Side-chain changes in a minibinder against a GNAT family acetyltransferase

The target, an Actinoplanes acetyltransferase or one domain of it, had the sequence MDQGGVLHIAYRGSEAVGFTVVVGAELVYLAVDPHSWGSGVGSALLAHVDAEARVAGFSELELWVIAGNERAIAVYERAGWTRTSNVKNGERRLVRQLTDD

The starting binder, of 80 residues, had the sequence NKDLKIEKIELKLPPKVSKKKYKKIKKKIRKELDKKLEEITGKLTAFSSASFNGEKTSLSSSQFQKLVQFAPSLLPKLFN

Folding the sequences together gives this model.
Amino acid sequence: MDQGGVLHIAYRGSEAVGFTVVVGAELVYLAVDPHSWGSGVGSALLAHVDAEARVAGFSELELWVIAGNERAIAVYERAGWTRTSNVKNGERRLVRQLTDD
Amino acid sequence: NKDLKIEKIELKLPPKVSKKKYKKIKKKIRKELDKKLEEITGKLTAFSSASFNGEKTSLSSSQFQKLVQFAPSLLPKLFN
């Protein structure tokens, strides 16, 4: 269960405009067509990933993002992800808490 | 807005993968996607590859479609 991989593809009409790759409790990849930046595609994909992870019983998600990519970090933070102090190989670990008791 | 439709595709991972190999698989997924992006764009230094994992991605929408079409084929490349 915690070793499963999932690809989510967001379409606008027949055109793919973004996708994620999630493996277990890690968001491994998130890509949004640059022509669709600022149109809510990233947020929609992240909300979908959150919902899927909650159903799968995960309490936390993680990701690693290039530490200087403030645009991406801001998107993640608006979606409820928290940056951590953990930086490795130029990438920062962010976490998403899925339970709030 | 309700214009977006999200499709789910399961990437069937082997059921008995060691913790160390599982970690390598996750990193290889990122590397294979970045490598494919490099092939599509012709840029050798596009390791900050995706819009949210790198700021220097300059993809056309047709190039983005090629990357999306590649993603479902990741598992055969990672486990064979």
């Amino acid at each position: 269960m915690d070793q499963g991989g999932v690809l989510h593809i967001a379409y606008r009409g027949s055109e793919a405009v973004g996708f994620t790759v999630v493996v277990g409790a890690e968001l491994v990849y998130l890509a949004v067509d640059p022509h669709s930046w600022g149109s809510g595609v990233g947020s929609a994909l992240l909300a979908h990933v959150d919902a899927e992870a909650r159903v799968a019983g995960f309490s936390e998600l993680e990701l690693w993002v290039i530490a200087g990519n403030e645009r991406a970090i801001a998107v993640y933070e608006r979606a409820g992800w928290t940056r951590t102090s953990n930086v490795k190989n130029g990438e920062r670990r962010l976490v998403r808490q899925l339970t709030d008791d | 807005n309700k214009d977006l439709k999200i499709e789910k595709i399961e990437l069937k991972l082997p059921p008995k993968v060691s913790k160390k190999k599982y970690k390598k698989i996750k990193k290889k997924i990122r590397k294979e996607l970045d490598k494919k992006l490099e092939e599509i764009t012709g840029k050798l230094t596009a390791f900050s590859s995706a819009s949210f994992n790198g700021e220097k991605t300059s993809l056309s929408s047709s190039q983005f479609q090629k990357l999306v079409q590649f993603a479902p084929s990741l598992l055969p490349k990672l486990f064979n």

The site centred on the target's sheet. The binder's first strand paired with the target strand from Gly5 to Tyr11, its two helices lay over target Phe19, Val21, Val28 and Tyr29, and a long loop reached toward target Leu30 and Pro34. All structures and binding outcomes described here were computed, and none was measured. Every change was made in the binder, and each variant was compared with its parent, the best design up to that point.

The first variant combined p.Asp34Glu, p.Glu55Leu and p.Phe64Met. Asp34 had hydrogen-bonded to target Tyr29, Glu55 had no stable partner, and Phe64 had covered target Ala16 to Phe19 and Ala31 to Asp33. Predicted binding was far weaker, and no reliable pose emerged. Flexible methionine may have filled that broad patch less well than a ring.

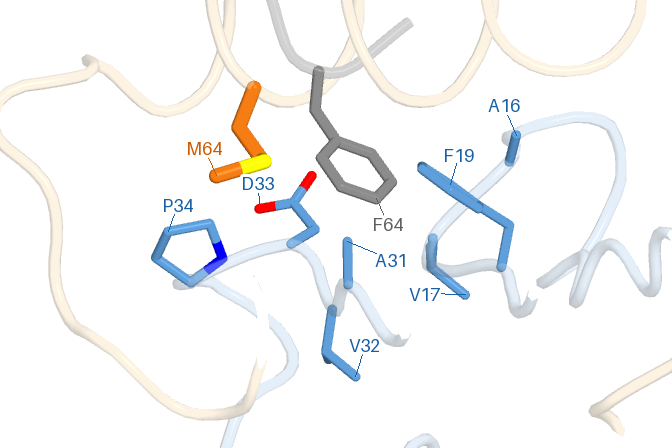
The p.Phe64Met change near target Phe19, Ala31 and Val32, with the old side chain gray, the new one orange and target residues blue. These views use one predicted model apiece and draw its polar contacts as dashes; the description keeps to bonds found in a majority of the models.

Next came p.Phe52Met and p.Ser60Tyr. Phe52 had rested against target Leu30, Val32 and Val75, while Ser60 had grazed target His35. This variant came out far behind in the prediction. Neither new residue held a contact, and the binder shifted, losing its packing on target Val28 and Pro34. Phe52 may have helped to hold the loop in place.

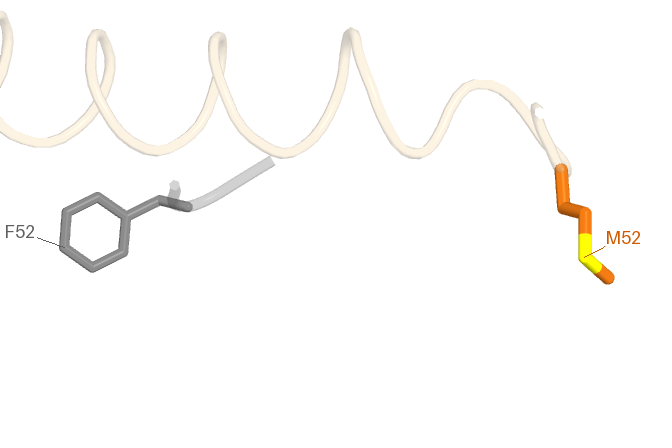
The p.Phe52Met change, with the old binder laid onto the new pose and no target residue close enough to draw.

The change p.Ile29Pro replaced a helical residue lying on target Val21 and Val28, and p.Glu55Asp shortened one without a steady contact. The pair was predicted to be very harmful, leaving no credible complex. Proline lacks a backbone amide hydrogen and probably disturbed the helix as well as its hydrophobic packing.

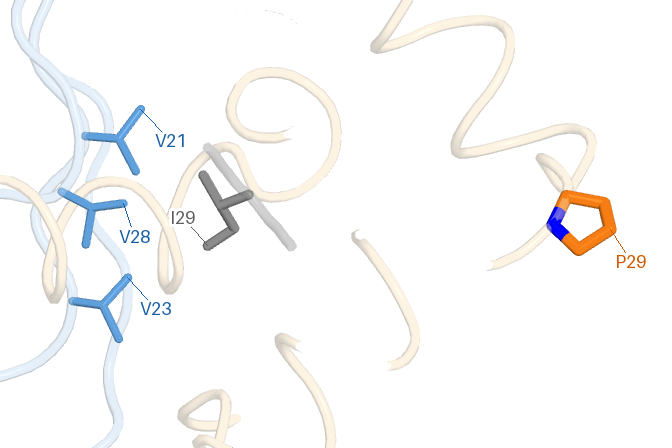
The p.Ile29Pro change beside target Val21, Val23 and Val28, with the variant laid onto the parent's pose.

Another variant introduced p.Glu10Arg, p.Leu11Arg and p.Glu55Lys. Glu10 had brushed target Gly5, Leu11 had paired with that residue's backbone and packed against it and target Leu7, and Glu55 had been free. Predicted binding was weaker. In a different pose, Arg10 formed a salt bridge with target Glu52, Lys55 grazed target Glu91, and Arg11 made only backbone bonds, to target Gly4 and Gly5. The new ion pair perhaps failed to repay the lost leucine packing.

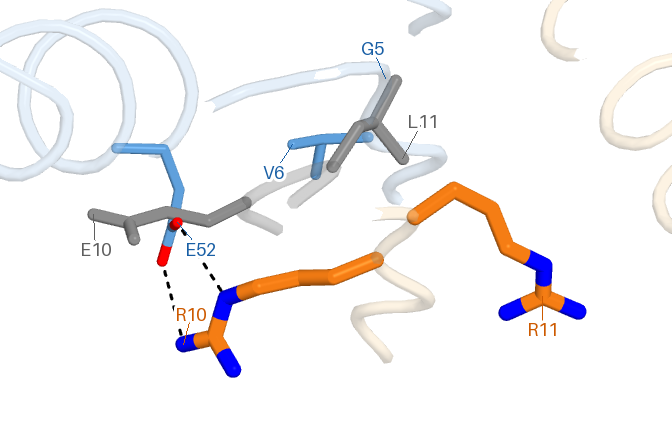
The p.Leu11Arg and p.Glu10Arg changes near target Gly5, Val6 and Glu52, with the old binder laid onto the new pose.

The changes p.Leu59Ile and p.Leu67Phe altered leucines touching target Pro34 and Phe19, respectively. The variant came out ahead in the prediction and became the parent. Ile59 stayed on target Pro34, while Phe67 reached both Phe19 and Tyr29 of the target, although Phe64 lost contact with target Phe19. The backbone of Ala50 also gained a hydrogen bond to target Tyr76. A ring bridging the target's aromatics was a plausible, though untested, explanation.

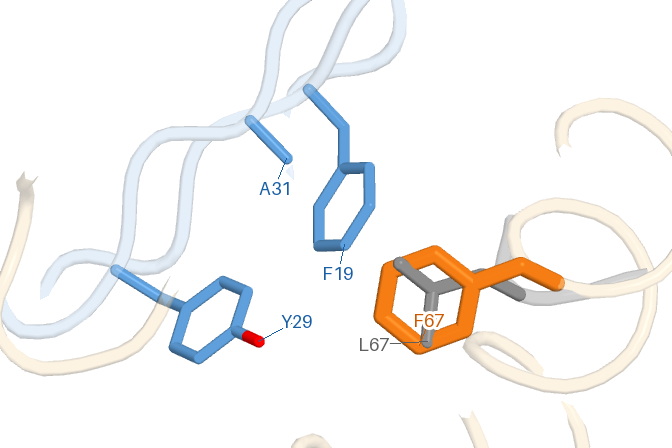
The p.Leu67Phe change beside target Phe19, Tyr29 and Ala31.

This parent received p.Ile6Leu, p.Pro15Glu and p.Lys26Asn. Ile6 had packed against target His8, Ala10 and His48, and Pro15 had no lasting contact. Lys26 had lain across target Val23 and Val28 and formed a salt bridge with target Glu26. The set was computed to be strongly unfavorable, with no dependable pose. Short, neutral asparagine presumably could replace neither the reach nor the charge of lysine.

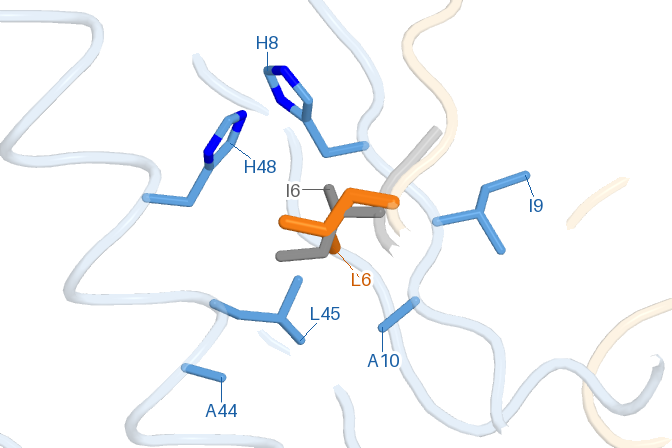
The p.Ile6Leu change among target His8, Ala10, Leu45 and His48.

In the variant carrying p.Ser48Asp, p.Phe67Ile and p.Ala71Lys, the old residues had respectively skimmed target Tyr29, bridged target Phe19 and Tyr29, and touched target Leu7. Predicted binding was much weaker, and the binder could not be placed with confidence. Removing the ring while bringing charges to a hydrophobic surface was the likely cost.

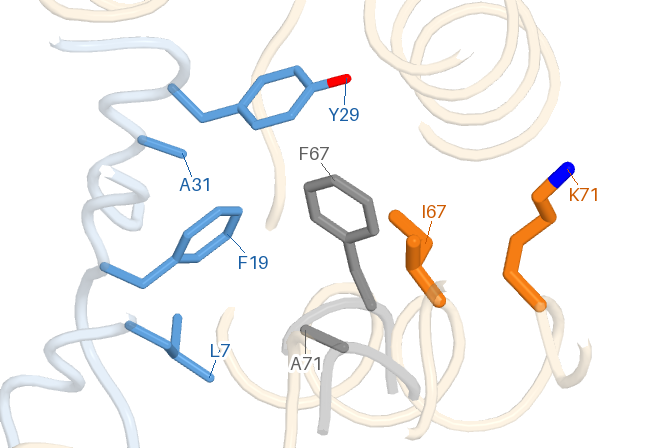
The p.Phe67Ile and p.Ala71Lys changes near target Leu7, Phe19 and Tyr29.

Neighbouring serines were exchanged in p.Ser60Asp and p.Ser61Asp. Ser60 had lightly touched target His35, and Ser61 had hydrogen-bonded to target Asp33. The prediction put this variant far behind, without a settled pose. The new carboxylates were probably repelled by the target's aspartate.

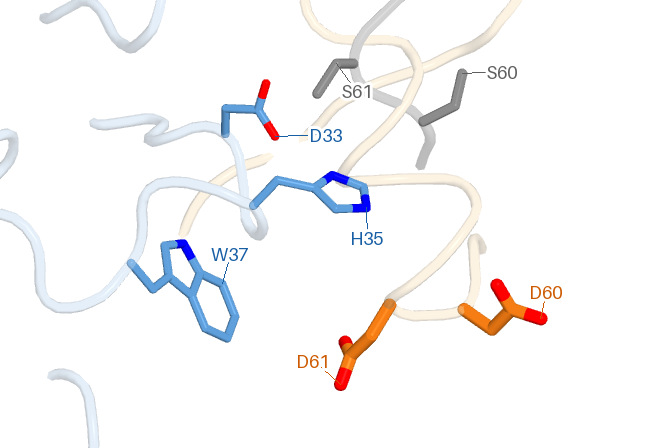
The p.Ser61Asp and p.Ser60Asp changes near target Asp33, His35 and Trp37, with the variant laid onto the parent's pose.

The next variant joined p.Glu7Phe, p.Ile59Thr and p.Phe67Tyr. Glu7 had paired with the backbone of target Ile9 and both hydrogen-bonded to and packed against target Tyr11. Ile59 had touched target Pro34, and Phe67 the target's Phe19 and Tyr29. These changes were predicted to be highly harmful, and no convincing complex formed. Placing hydroxyl groups in hydrophobic contacts may have been costly.

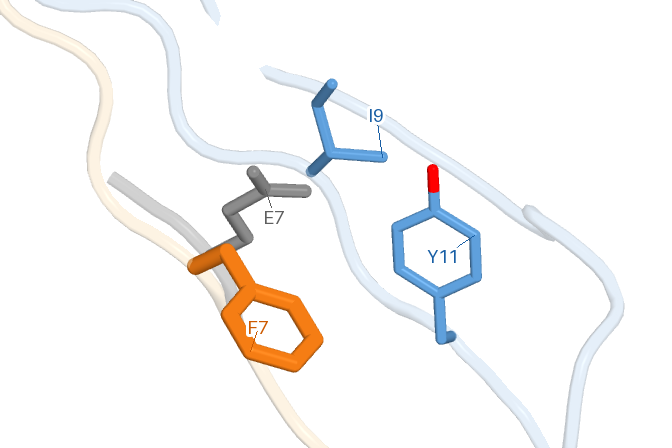
The p.Glu7Phe change beside target Ile9 and Tyr11.

The pair p.Leu13Tyr and p.Phe52Ile followed. Leu13 had packed against target Gln3 and Gly4, whereas Phe52, in this parent, only brushed target Leu30, Val32 and Trp37. Predicted binding was again far weaker, with no trustworthy pose. Such light contacts did not explain so large a loss.

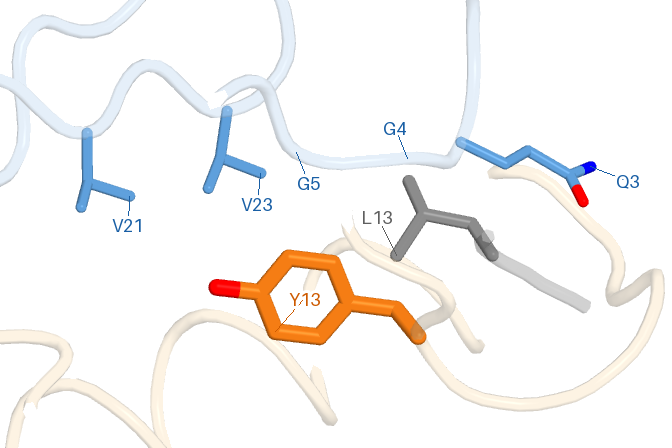
The p.Leu13Tyr change near target Gln3, Gly4 and Val23.

The changes p.Arg30Ser, p.Phe52Val and p.Phe67Thr each shrank a side chain. Arg30 had lain on target Val28 and formed a salt bridge with target Glu91, Phe52 had grazed target Leu30, Val32 and Trp37, and Phe67 had spanned target Phe19 and Tyr29. The combination was computed to be very unfavorable and gave no reliable pose. Too much packing surface had probably been removed at once.

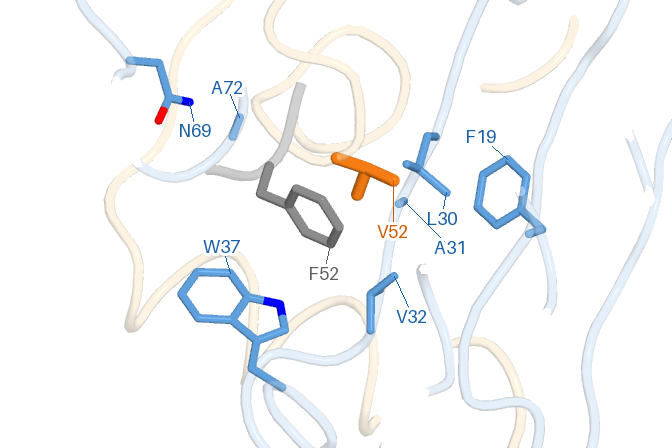
The p.Phe52Val change near target Leu30, Val32 and Trp37, with the variant laid onto the parent's pose.

A further variant carried p.Asp34Asn, p.Asn53Val and p.Val68Ala. Asp34 had hydrogen-bonded to and rested on target Tyr29, Asn53 had skimmed target Trp37, and Val68 had contacted target Ile9, Ala16 and Phe19. Predicted binding was stronger, and all three were carried forward. Asn34 preserved the aspartate's contacts, Val53 packed on target Ala31, and Ala68 retained only target Phe19. Ala71 and Pro72 newly reached target Phe19 and Ile9, respectively, suggesting that the smaller residue let the helix settle closer. Ala50 also gained a backbone bond to target Trp64.

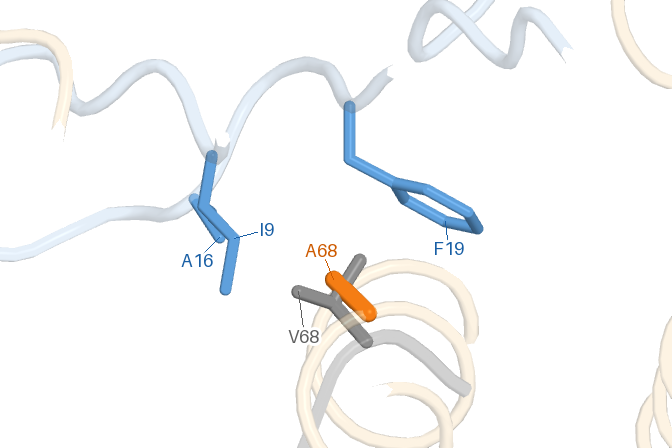
The p.Val68Ala change beside target Ile9, Ala16 and Phe19.

Then came p.Lys8Arg, p.Leu11Tyr and p.Phe64Tyr. Lys8 had touched target Val6 and His8 and formed a salt bridge with target Glu52. Leu11 had packed on target Gly5 and Val6, and Phe64 on the patch around target Gly18 and Ala31. The variant fell behind in the prediction. Arg8 kept the salt bridge and Tyr64 added a hydrogen bond to the backbone of target Ala31, but Tyr11 retained only its backbone pairing, and Pro72 left target Ile9. As with arginine at position 11, lost packing may have outweighed a polar gain.

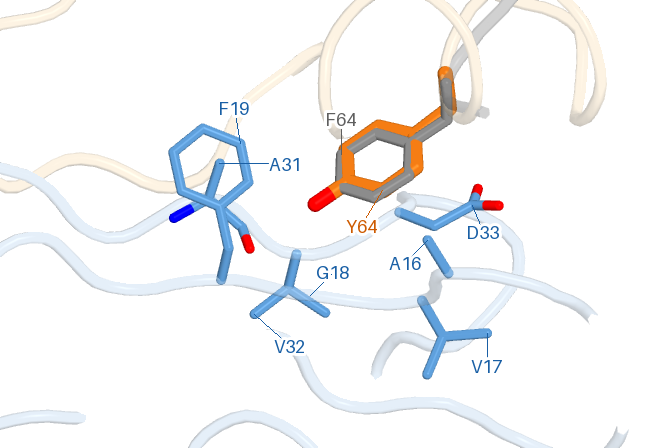
The p.Phe64Tyr change among target Ala16, Gly18, Ala31 and Asp33.

The changes p.Tyr22Ile and p.Ala50Asn were tested together. Tyr22 had touched target Val23 and hydrogen-bonded to the backbone of target Gln3 and Gly24. Ala50 had packed on target Leu63 and bonded through its backbone to target Trp64 and Tyr76. The pair was predicted to be helpful and passed into the parent. Ile22 simply rested on target Gln3, while Asn50 kept the bond to target Tyr76 and traded its other contacts for a hydrogen bond to the backbone of target Leu27. Ile6 gained target Ala44, and Phe79 gained target Val23. The asparagine may have secured the loop, though its effect was not isolated.

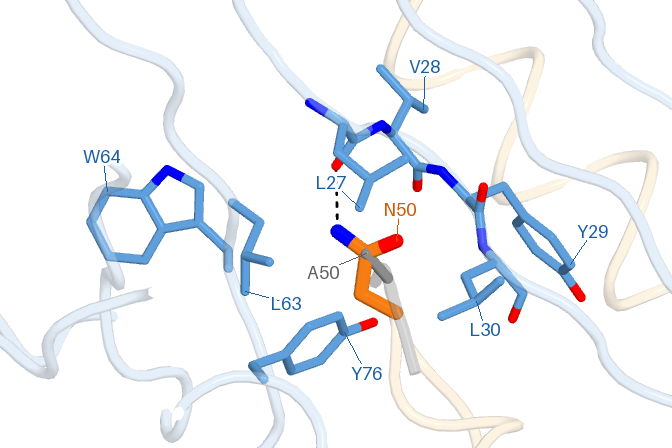
The p.Ala50Asn change near target Leu27, Leu63, Trp64 and Tyr76.

Another variant held p.Glu7Lys, p.Lys43Gln and p.Ser61Pro. Glu7 had hydrogen-bonded to target Tyr11, Ser61 to target Asp33 and His35, and Lys43 had no regular partner. Predicted binding was essentially unchanged, so the parent was retained. Lys7 kept its strand pairing and packing on target Tyr11, Pro61 lay against target His35, and Gln43 remained free. The lost side-chain hydrogen bonds appeared dispensable in this combination.

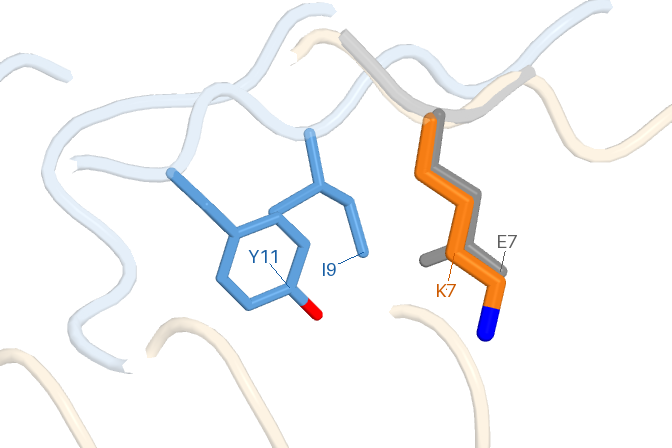
The p.Glu7Lys change beside target Ile9 and Tyr11.

With p.Glu10Phe and p.Gln65Val, hydrophobic residues replaced a glutamate that had grazed target Gly5 and a glutamine that had touched target Glu15 and Ala16, bonding to the latter's backbone. The pair was predicted to be harmless but no better, and was not kept. Phe10 packed on target Val6 and Glu52, Val65 touched only target Glu15, and Ser61 lost its bond to target His35. Gains and losses may have cancelled.

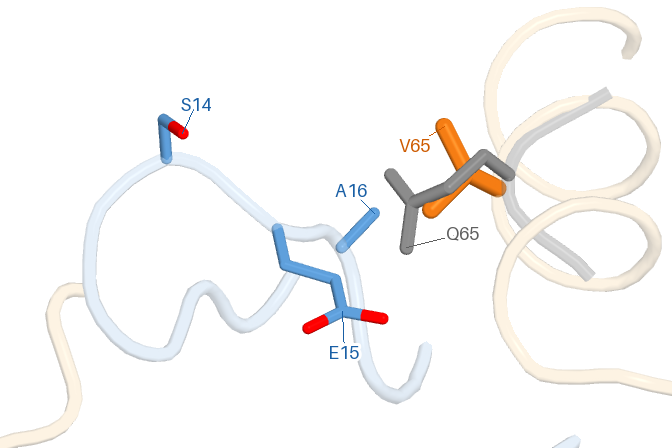
The p.Gln65Val change near target Ser14, Glu15 and Ala16.

The changes p.Leu13Phe and p.Pro72Glu replaced residues lying on target Gln3 and Gly4 and on target Leu7 and Ile9, respectively. The variant came out level in the prediction, and the parent stood. Both new residues kept those contacts, and Phe13 added target Val23, but Ala71 left target Leu7, Lys26 stopped packing on target Glu26, and Ser61 released target His35. The extra surface seemingly brought no net benefit.

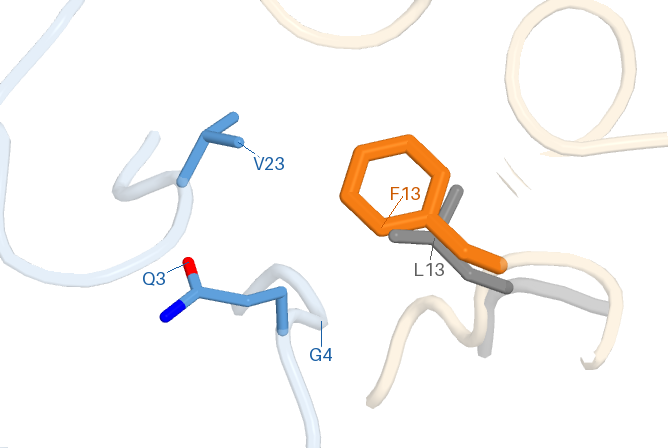
The p.Leu13Phe change beside target Gln3, Gly4 and Val23.

The changes p.Glu7Asp, p.Phe52Tyr and p.Ser61Phe were also combined. Glu7 had hydrogen-bonded to target Tyr11, Phe52 had packed on target Leu30 and Val32, and Ser61 had bonded to target Asp33 and His35. Predicted binding was weaker. Asp7 lost the side-chain bond, Tyr52 exchanged target Leu30 for Trp37 and Val75, and Phe61 lay against target Glu15 and Asp33. Since the same hydrogen bonds had been lost harmlessly before, the displaced ring at 52 or a bulky hydrophobe among acidic residues seemed likelier causes.

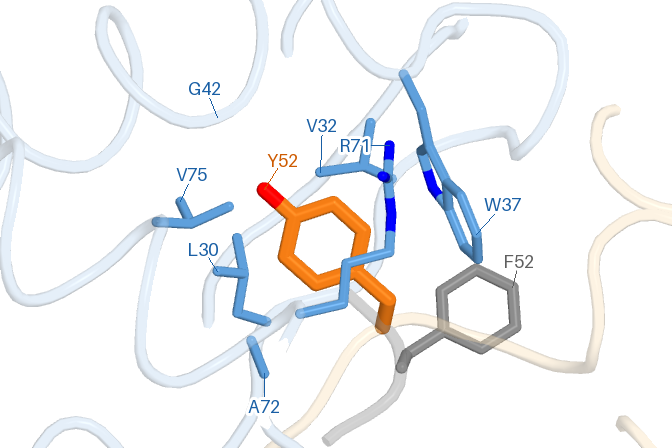
The p.Phe52Tyr change near target Leu30, Val32, Trp37 and Val75.

The best design overall carried p.Tyr22Ile, p.Asp34Asn, p.Ala50Asn, p.Asn53Val, p.Leu59Ile, p.Leu67Phe and p.Val68Ala. It came out far ahead of the start in the prediction, with a confidently modelled interface, and had the sequence NKDLKIEKIELKLPPKVSKKKIKKIKKKIRKELNKKLEEITGKLTAFSSNSFVGEKTSISSSQFQKFAQFAPSLLPKLFN

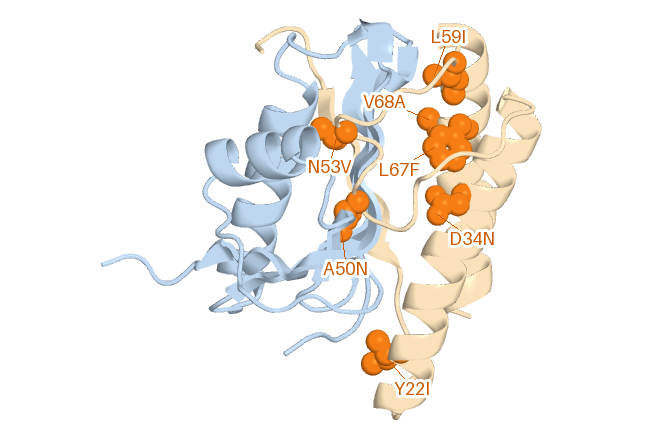
The whole final complex, with the target pale blue, the binder pale orange and side chains that differ from the start as orange spheres.

Because changes always came in groups, preferences at single positions remained inferences. The predictions favored a binder strand paired with target Gly5 to Tyr11, with isoleucine at 6, a basic residue at 8 facing target Glu52, and leucine at 11. Over the target's sheet they favored hydrophobic side chains at 29 and 33, phenylalanine at 64 and 67, and small residues at 68 and 71, with Lys26 and Arg30 beside target Glu26. Asparagine suited position 34, against target Tyr29, and position 50, against the backbone of target Leu27. Every variant that replaced Phe52 or Phe67 came out behind, while positions 7, 10, 13, 61, 65 and 72 tolerated some substitutions. The predictions argued against proline in the middle of the first helix, acidic residues near target Asp33, polar groups on the target's aromatic patch, and trading hydrophobic packing for an extra hydrogen bond or salt bridge.